The binder covers a largely helical surface on a DUF6673 domain-containing protein from Eubacteriales, where leucines, alanines and aromatic residues lie among polar side chains. The starting design is a 63-residue minibinder that lays two helices against this surface. All structures and effects described here come from computational prediction and may not reflect real binding.

Target sequence: MAKKIELKNSDLELDIAGHVFTLNTGDPELLEKVSNFSEEAQKKAEDIGENKDYIKALKETIQFCLDTIDKILGESASKKIFEGKKVNLFDALNIINSINIEVKADMDNKFKAYSPNRAQRRSNKNKKK

Starting binder sequence: MLPFIRVVRGLLRLVAVLMRLTRDPGLAERLRETYRRYQESYRRLKKQYREWMAEYRRRMRNA

Predicted starting complex, target first:
Amino acid sequence: MAKKIELKNSDLELDIAGHVFTLNTGDPELLEKVSNFSEEAQKKAEDIGENKDYIKALKETIQFCLDTIDKILGESASKKIFEGKKVNLFDALNIINSINIEVKADMDNKFKAYSPNRAQRRSNKNKKK
Amino acid sequence: MLPFIRVVRGLLRLVAVLMRLTRDPGLAERLRETYRRYQESYRRLKKQYREWMAEYRRRMRNA
Repeated sequence: MAKKIELKNSDLELDIAGHVFTLNTGDPELLEKVSNFSEEAQKKAEDIGENKDYIKALKETIQFCLDTIDKILGESASKKIFEGKKVNLFDALNIINSINIEVKADMDNKFKAYSPNRAQRRSNKNKKK
Repeated sequence: MLPFIRVVRGLLRLVAVLMRLTRDPGLAERLRETYRRYQESYRRLKKQYREWMAEYRRRMRNA
């Protein structure tokens, strides 16, 4: 007798600036791309620190953020998000931080769904009014 | 999880460099706010990872 194995809720959906992106937080290729970005960010920070030209450093950081968005959400994601808008650093950083927050929430929910002992849930009361 | 922790840490370093290079007090303040938010995200991601590992170890011990 064949057992059915269903693929559950593997993708996270994000609505950013009216565009819906899907993100598979367990995708090995995504994880590899993001891991390499950590080293690239370190090198970029060192290069920028030597420049002494704030405007050039700002432009390079903005581009690095756009590249990060594209690596996480897919090619051209940053172009879709900022279509018809002026790109600025703070919007780009806020988008990346929001993605990290949602990835954290998604992974936490998946962990709770597979944890046999649920006593830890009781501390997650919603206190905001 | 670990790769996203590294993304947040990498971006923290870039924001810190920009804070050192800027001469505009208004931009410096916005960069400090952004740095604080990223620090909070980093801290929360690390805490959650450690809690998952601790629960996993308790599960293994009690199985």

Each design adds edits to the parent, the best binder up to that point. Edited residues always belong to the binder.

## Design 1

Carrying Leu14→Ile, Leu18→Ile and Leu45→Ala, the binder is predicted to bind less well than the parent. In the first helix, Ile14 adds contacts with target Ala41 and Thr61, but Ile18 no longer reaches target Tyr54. In the second, Ala45 only grazes target Lys104, against which the leucine packs. The lost reach may outweigh the gains, and the parent stays.

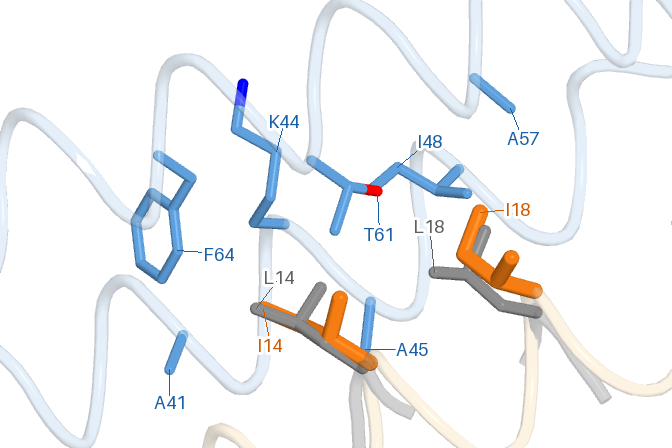
Leu14→Ile and Leu18→Ile near target Ala41, Ala57, Thr61 and Phe64, with old side chains gray, new ones orange and target residues blue. Throughout, dashed lines are the polar contacts of just the one model drawn; the text follows the consensus of the predictions, so the two can differ.

## Design 2

With Leu14→Trp and Leu21→Ser, predicted binding goes down sharply. Trp14 extends to target Ile48, Glu60 and Thr61 and hydrogen-bonds to the backbone of target Ala41, while Ser21 keeps target Tyr54 but loses target Lys52. Binder Val17 also loses target Ala45, so the bulky indole may disturb neighboring packing. Neither edit is kept.

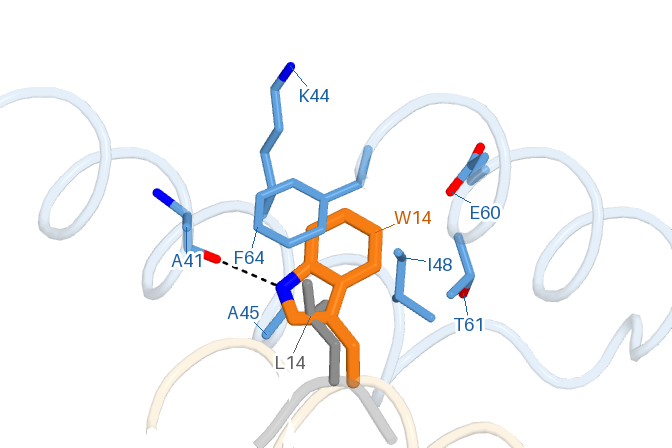
Leu14→Trp among target Ala41, Ile48, Glu60, Thr61 and Phe64.

## Design 3

With Arg6→Lys, Arg30→Trp and Tyr38→Phe installed, the binder is expected to prove far inferior, and it cannot be placed reliably on the target. In the parent, Arg6 lies against target Ser38 and Arg30 against target Phe90, while Tyr38 hydrogen-bonds to the backbone of target Leu93 and Asn97. Phenylalanine lacks the hydroxyl for such bonds, one possible cause among the three edits. The parent stays.

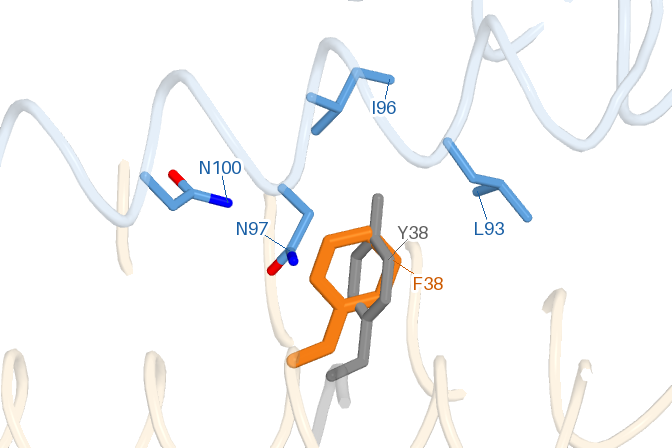
Tyr38→Phe beside target Leu93, Ile96, Asn97 and Asn100.

## Design 4

Set against the parent, the variant with Pro3→Asp, Arg30→Phe and Arg44→Asn is predicted to bind much more weakly. Its placement is uncertain. The edits put a carboxylate where proline meets the nonpolar target Leu31 and Val34, and replace arginines resting on target Phe90 and Lys104. Their effects cannot be separated, and all are dropped.

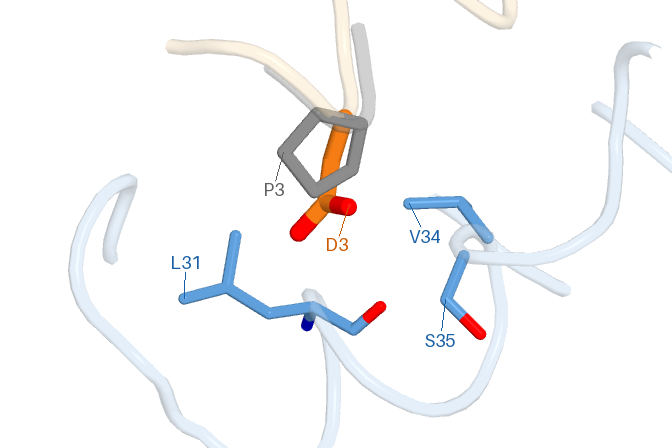
Pro3→Asp near target Leu31, Val34 and Ser35.

## Design 5

Relative to the parent, Pro3→Arg with Leu18→Met probably binds better in the model. Arg3 keeps target Leu31 and trades target Val34 for Ser35. Met18 keeps target Ala57 and Thr61 and trades target Tyr54 for Leu58, a nonpolar site that may suit its flexible, unbranched chain. The binder also shifts, giving the backbone of its Phe4 a hydrogen bond to target Asn100. This design becomes the parent.

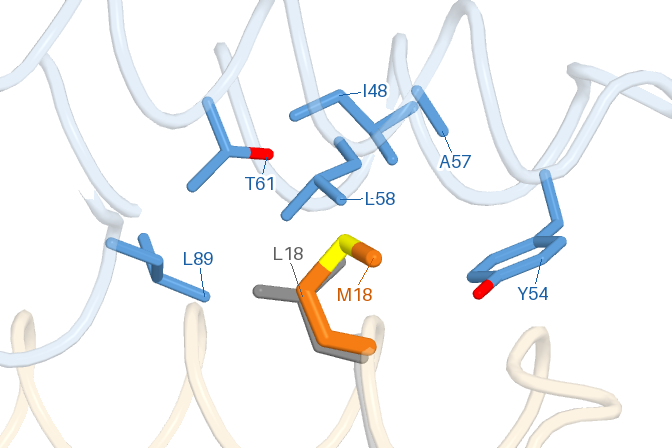
Leu18→Met among target Tyr54, Ala57, Leu58 and Thr61.

## Design 6

Carrying Val7→Thr, Arg23→Glu and Leu45→Tyr, the binder is impaired in predicted binding. Thr7 retains target Phe37 and Asn100 but loses target Val34, and its hydroxyl may fit this partly nonpolar site poorly. Position 23 stays at the fringe of target Tyr54, and position 45 still meets target Lys104. The parent is retained.

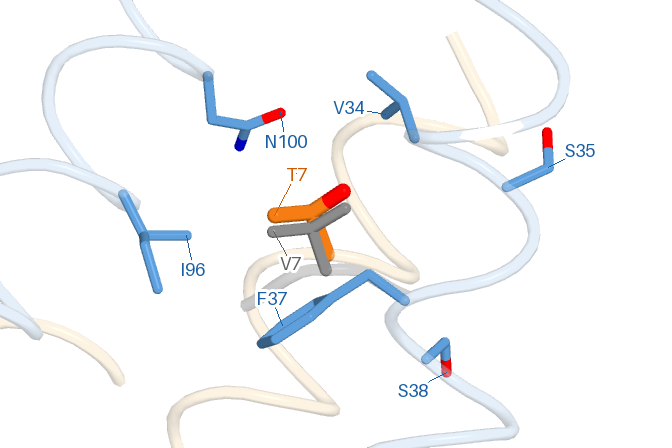
Val7→Thr near target Val34, Phe37 and Asn100.

## Design 7

With Arg3→His, Phe4→Met and Arg13→His, predicted binding stays about level. His3 preserves the contacts with target Leu31 and Ser35. Met4 exchanges target Met107 for Val34 and keeps the backbone bond to target Asn100. His13 still rests on target Gln42, without the arginine's hydrogen bond. These sites appear tolerant, but the edits are not adopted.

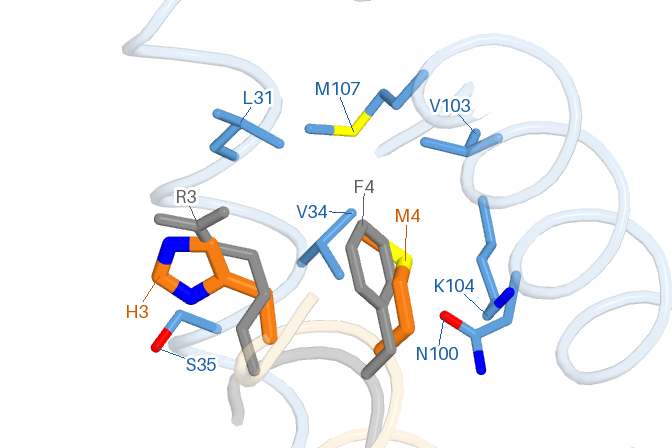
Phe4→Met and Arg3→His near target Leu31, Ser35, Asn100 and Lys104.

## Design 8

With Leu11→Tyr, Met18→Tyr and Arg30→Glu installed, the binder is expected to be far poorer. No dependable binding position emerges. The parent's Leu11 fits against target Phe37, Ile96 and Asn97, and its Met18 against target Ala57, Leu58 and Thr61, so rigid rings may crowd these sites. Glu30 also reverses the charge beside target Phe90. The parent stays.

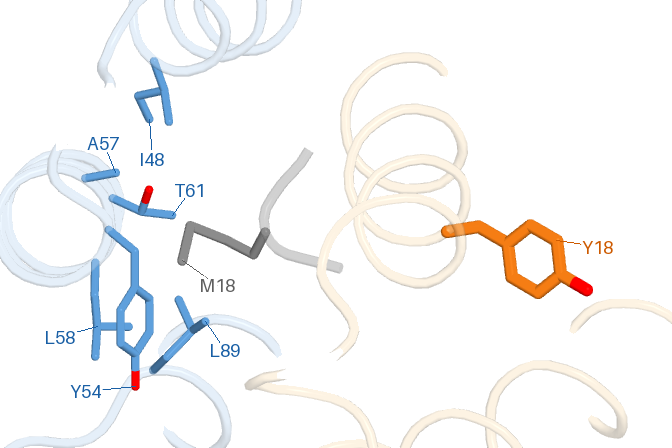
Met18→Tyr, with the variant overlaid on the earlier design's pose, near target Ala57, Leu58 and Thr61.

## Design 9

Against the parent, the variant with Phe4→Thr and Ser41→Met is predicted to bind more tightly. Thr4 gives up target Val103 and Met107 but keeps target Lys104 and the backbone bond to target Asn100. In the second helix, Met41 reaches target Asn97 and Ile101, where serine makes no lasting contact. This added packing plausibly helps, although neither edit is tested alone. Both are carried forward.

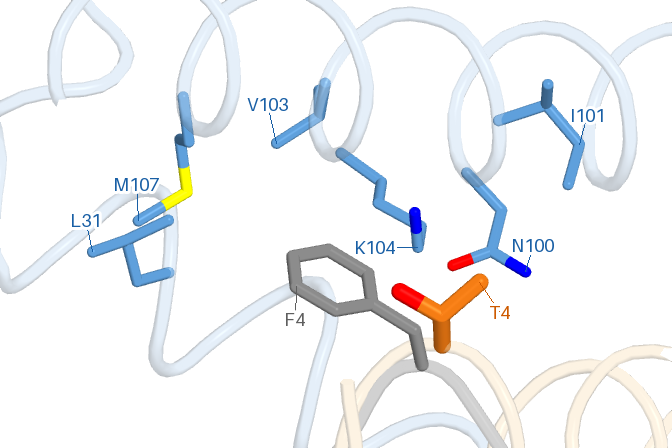
Phe4→Thr near target Asn100, Val103, Lys104 and Met107.

## Design 10

Relative to the parent, Leu11→Pro with Arg30→His is likely, by prediction, to bind far worse. The model finds no reliable arrangement. Proline lacks the amide hydrogen needed in mid-helix and removes a leucine that contacts target Phe37, Leu93, Ile96 and Asn97. The change beside target Phe90 at position 30 may also contribute. Both edits are discarded.

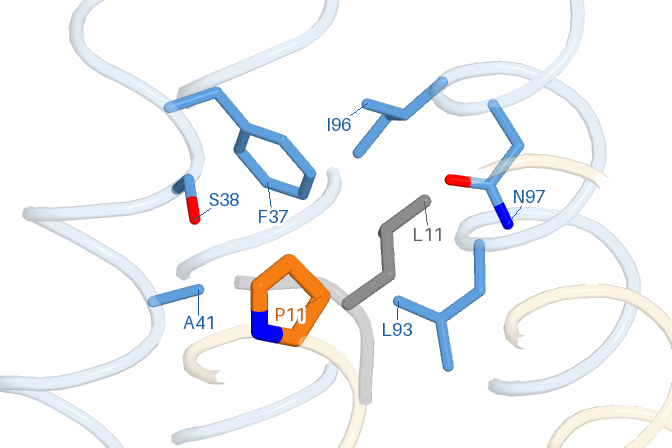
Leu11→Pro near target Phe37, Leu93, Ile96 and Asn97.

## Design 11

Carrying Arg6→Leu, Arg13→Glu and Leu14→Trp, the binder is severely impaired in predicted binding, and its position is unresolved. The parent's Arg6 bonds to target Ser38 through the backbone, and Arg13 rests on target Gln42. Leu14 is enclosed by target Phe37, Ala41, Lys44, Thr61 and Phe64. As in design 2, tryptophan may be too large there. The parent stays.

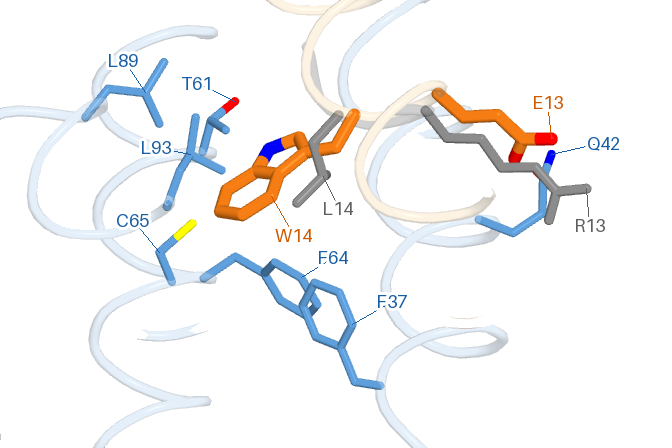
Leu14→Trp and Arg13→Glu, with the variant overlaid on the earlier design's pose, near target Phe37, Gln42, Thr61 and Phe64.

## Design 12

With Leu11→Asp, Asp24→Phe and Leu45→Phe, predicted binding falls steeply, and no credible complex forms in the model. Asp11 would bring a charge into the largely nonpolar site around target Phe37, Leu93 and Ile96, a likely penalty. The phenylalanines replace a loop residue touching target Tyr54 and a leucine touching target Lys104, with unknown effect. None is kept.

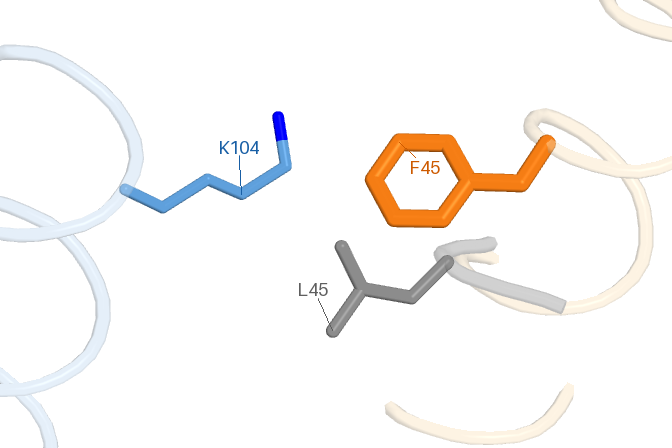
Leu45→Phe, with the variant overlaid on the earlier design's pose, beside target Lys104.

## Design 13

With Val15→Ile, Thr22→Leu and Leu31→Asn installed, the binder is expected to prove superior. Ile15 and Leu22 pack against target Leu93 and Tyr54, respectively, which their smaller predecessors only brush. Asn31 gives up the leucine's contact with target Phe90. The binder shifts, bringing its Met18 onto target Tyr54 and letting its Arg3 hydrogen-bond to target Ser35. Fuller nonpolar packing may explain the gain, and all three edits enter the new parent.

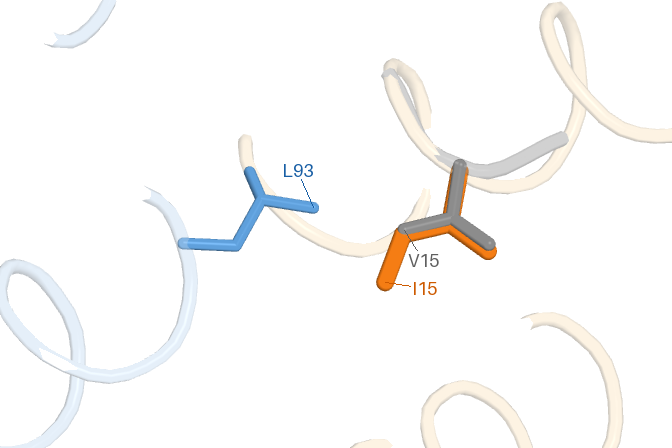
Val15→Ile beside target Leu93.

## Design 14

The variant with Thr4→Asn and Arg6→Val is predicted to bind about as well as the parent. The backbone hydrogen bonds from position 4 to target Asn100 and from position 6 to target Ser38 persist, consistent with their needing no particular side chain. Asn4 adds a bond to target Asn100 and Val6 packs on target Ser38, without evident benefit. The parent stays.

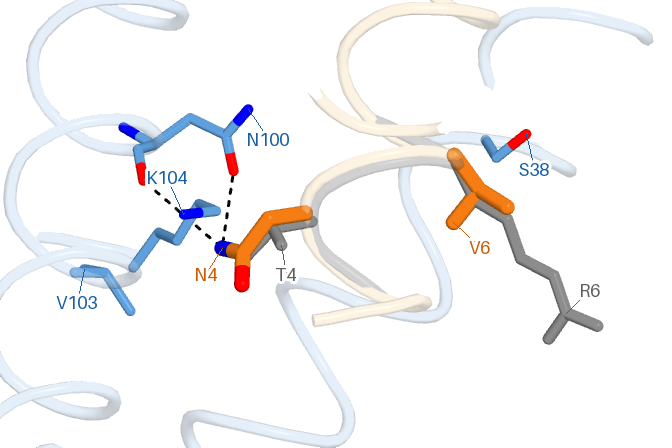
Thr4→Asn and Arg6→Val near target Ser38, Asn100 and Lys104.

## Design 15

Relative to the parent, the combination of Arg6→Ser, Leu11→Met and Met41→Ser probably binds worse in the model. The binder adopts a different orientation. Met11 lies on target Phe90 and Leu93, away from the leucine's site at target Phe37, Ile96 and Asn97. Ser6 loses the bond to target Ser38, and Ser41 loses the packing on target Phe90 and Leu93 that methionine now provides. These losses may account for the decline, and the edits are dropped.

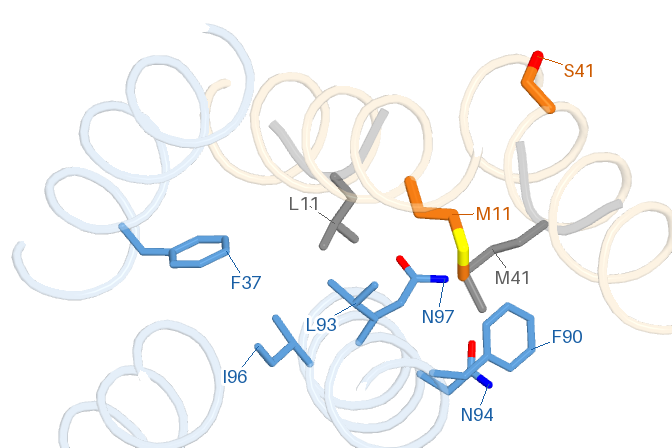
Leu11→Met and Met41→Ser near target Phe37, Phe90, Leu93 and Ile96.

## Design 16

Carrying Arg20→Lys and Gln48→Tyr, the binder is weaker in predicted binding and sits differently on the target. Position 20 remains peripheral, moving from target Gly49 toward Ser38 and Gln42. The parent's Gln48 hydrogen-bonds to target Asn97 and packs on target Ile101, whereas Tyr48 makes no stable contact. The amide may help hold the second helix in register. The parent is retained.

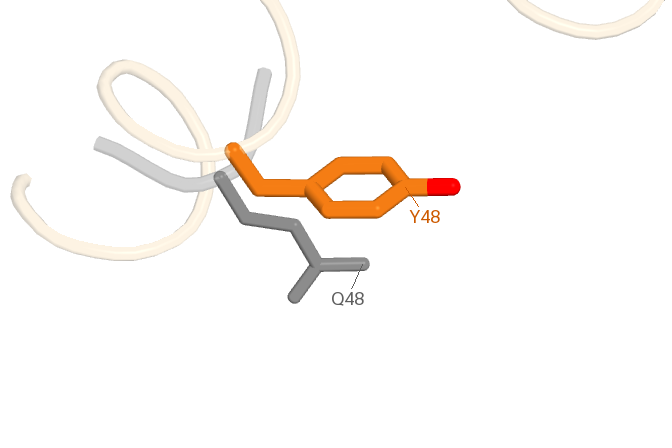
Gln48→Tyr, with the old binder overlaid on the new pose and no target residue close enough to be drawn.

## Design 17

With Leu14→Glu and Trp52→Leu, predicted binding drops greatly, and the binder's placement is unreliable. Glu14 would put a carboxylate where leucine packs against target Ala41, Lys44 and Phe64. Leu52 shrinks a side chain that spans target Asn100, Ile101 and Lys104. Either change could be costly, and neither is kept.

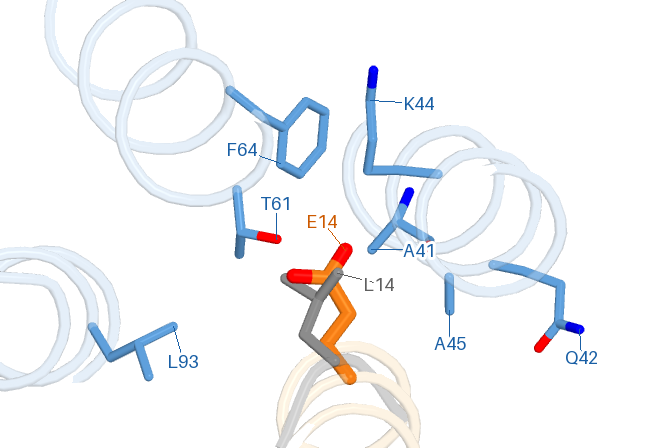
Leu14→Glu, with the variant overlaid on the earlier design's pose, near target Ala41, Lys44 and Phe64.

## The final binder

Design 13 is the best overall, with a confidently modelled interface and far better predicted binding than the start. It carries Pro3→Arg, Phe4→Thr, Val15→Ile, Leu18→Met, Thr22→Leu, Leu31→Asn and Ser41→Met.

Final binder sequence: MLRTIRVVRGLLRLIAVMMRLLRDPGLAERNRETYRRYQEMYRRLKKQYREWMAEYRRRMRNA

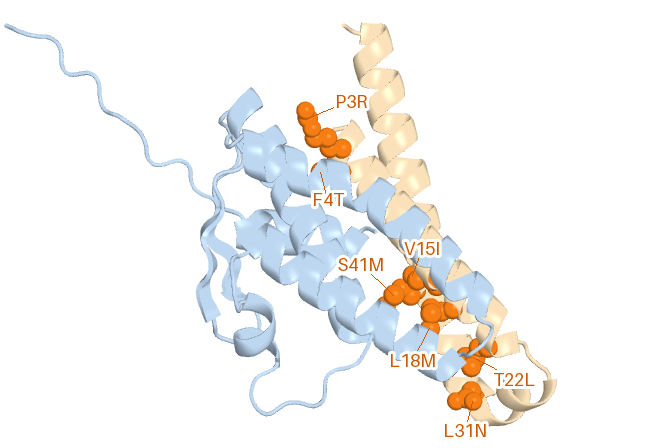
The final complex, with the target pale blue, the binder pale orange and side chains that differ from the start as orange spheres.

## What the target wants

Because the edits come in groups, preferences at single positions are inferences. The predictions favor an aliphatic stripe on the binder's first helix, with Val7 and Leu11 around target Phe37, Leu14 on target Phe64 and Ile15 on target Leu93. Binder Met18, Leu21 and Leu22 continue it around target Tyr54. Binder positions 3, 4, 6 and 13 appear more tolerant, with 4 and 6 bonding through the backbone.

On the second helix, the favored arrangement places binder Tyr38 against target Tyr54, Leu89 and Phe90, and binder Met41 on target Phe90 and Leu93. Binder Gln48 offers an amide to target Asn97, and binder Trp52 covers target Ile101. Binder Glu55 and Arg59 form salt bridges with target Lys104 and Asp108, respectively, though each also lies near a like charge.

The predictions disfavor replacing binder Leu11 or Leu14, especially with charged or aromatic residues or, at 11, proline. Every design that replaces binder Arg30 also fares far worse, although other edits always accompany it and it makes no steady contact in the final complex. Overall, the model favors medium-sized nonpolar side chains that close gaps at binder positions 15, 18, 22 and 41 while leaving the central leucines intact.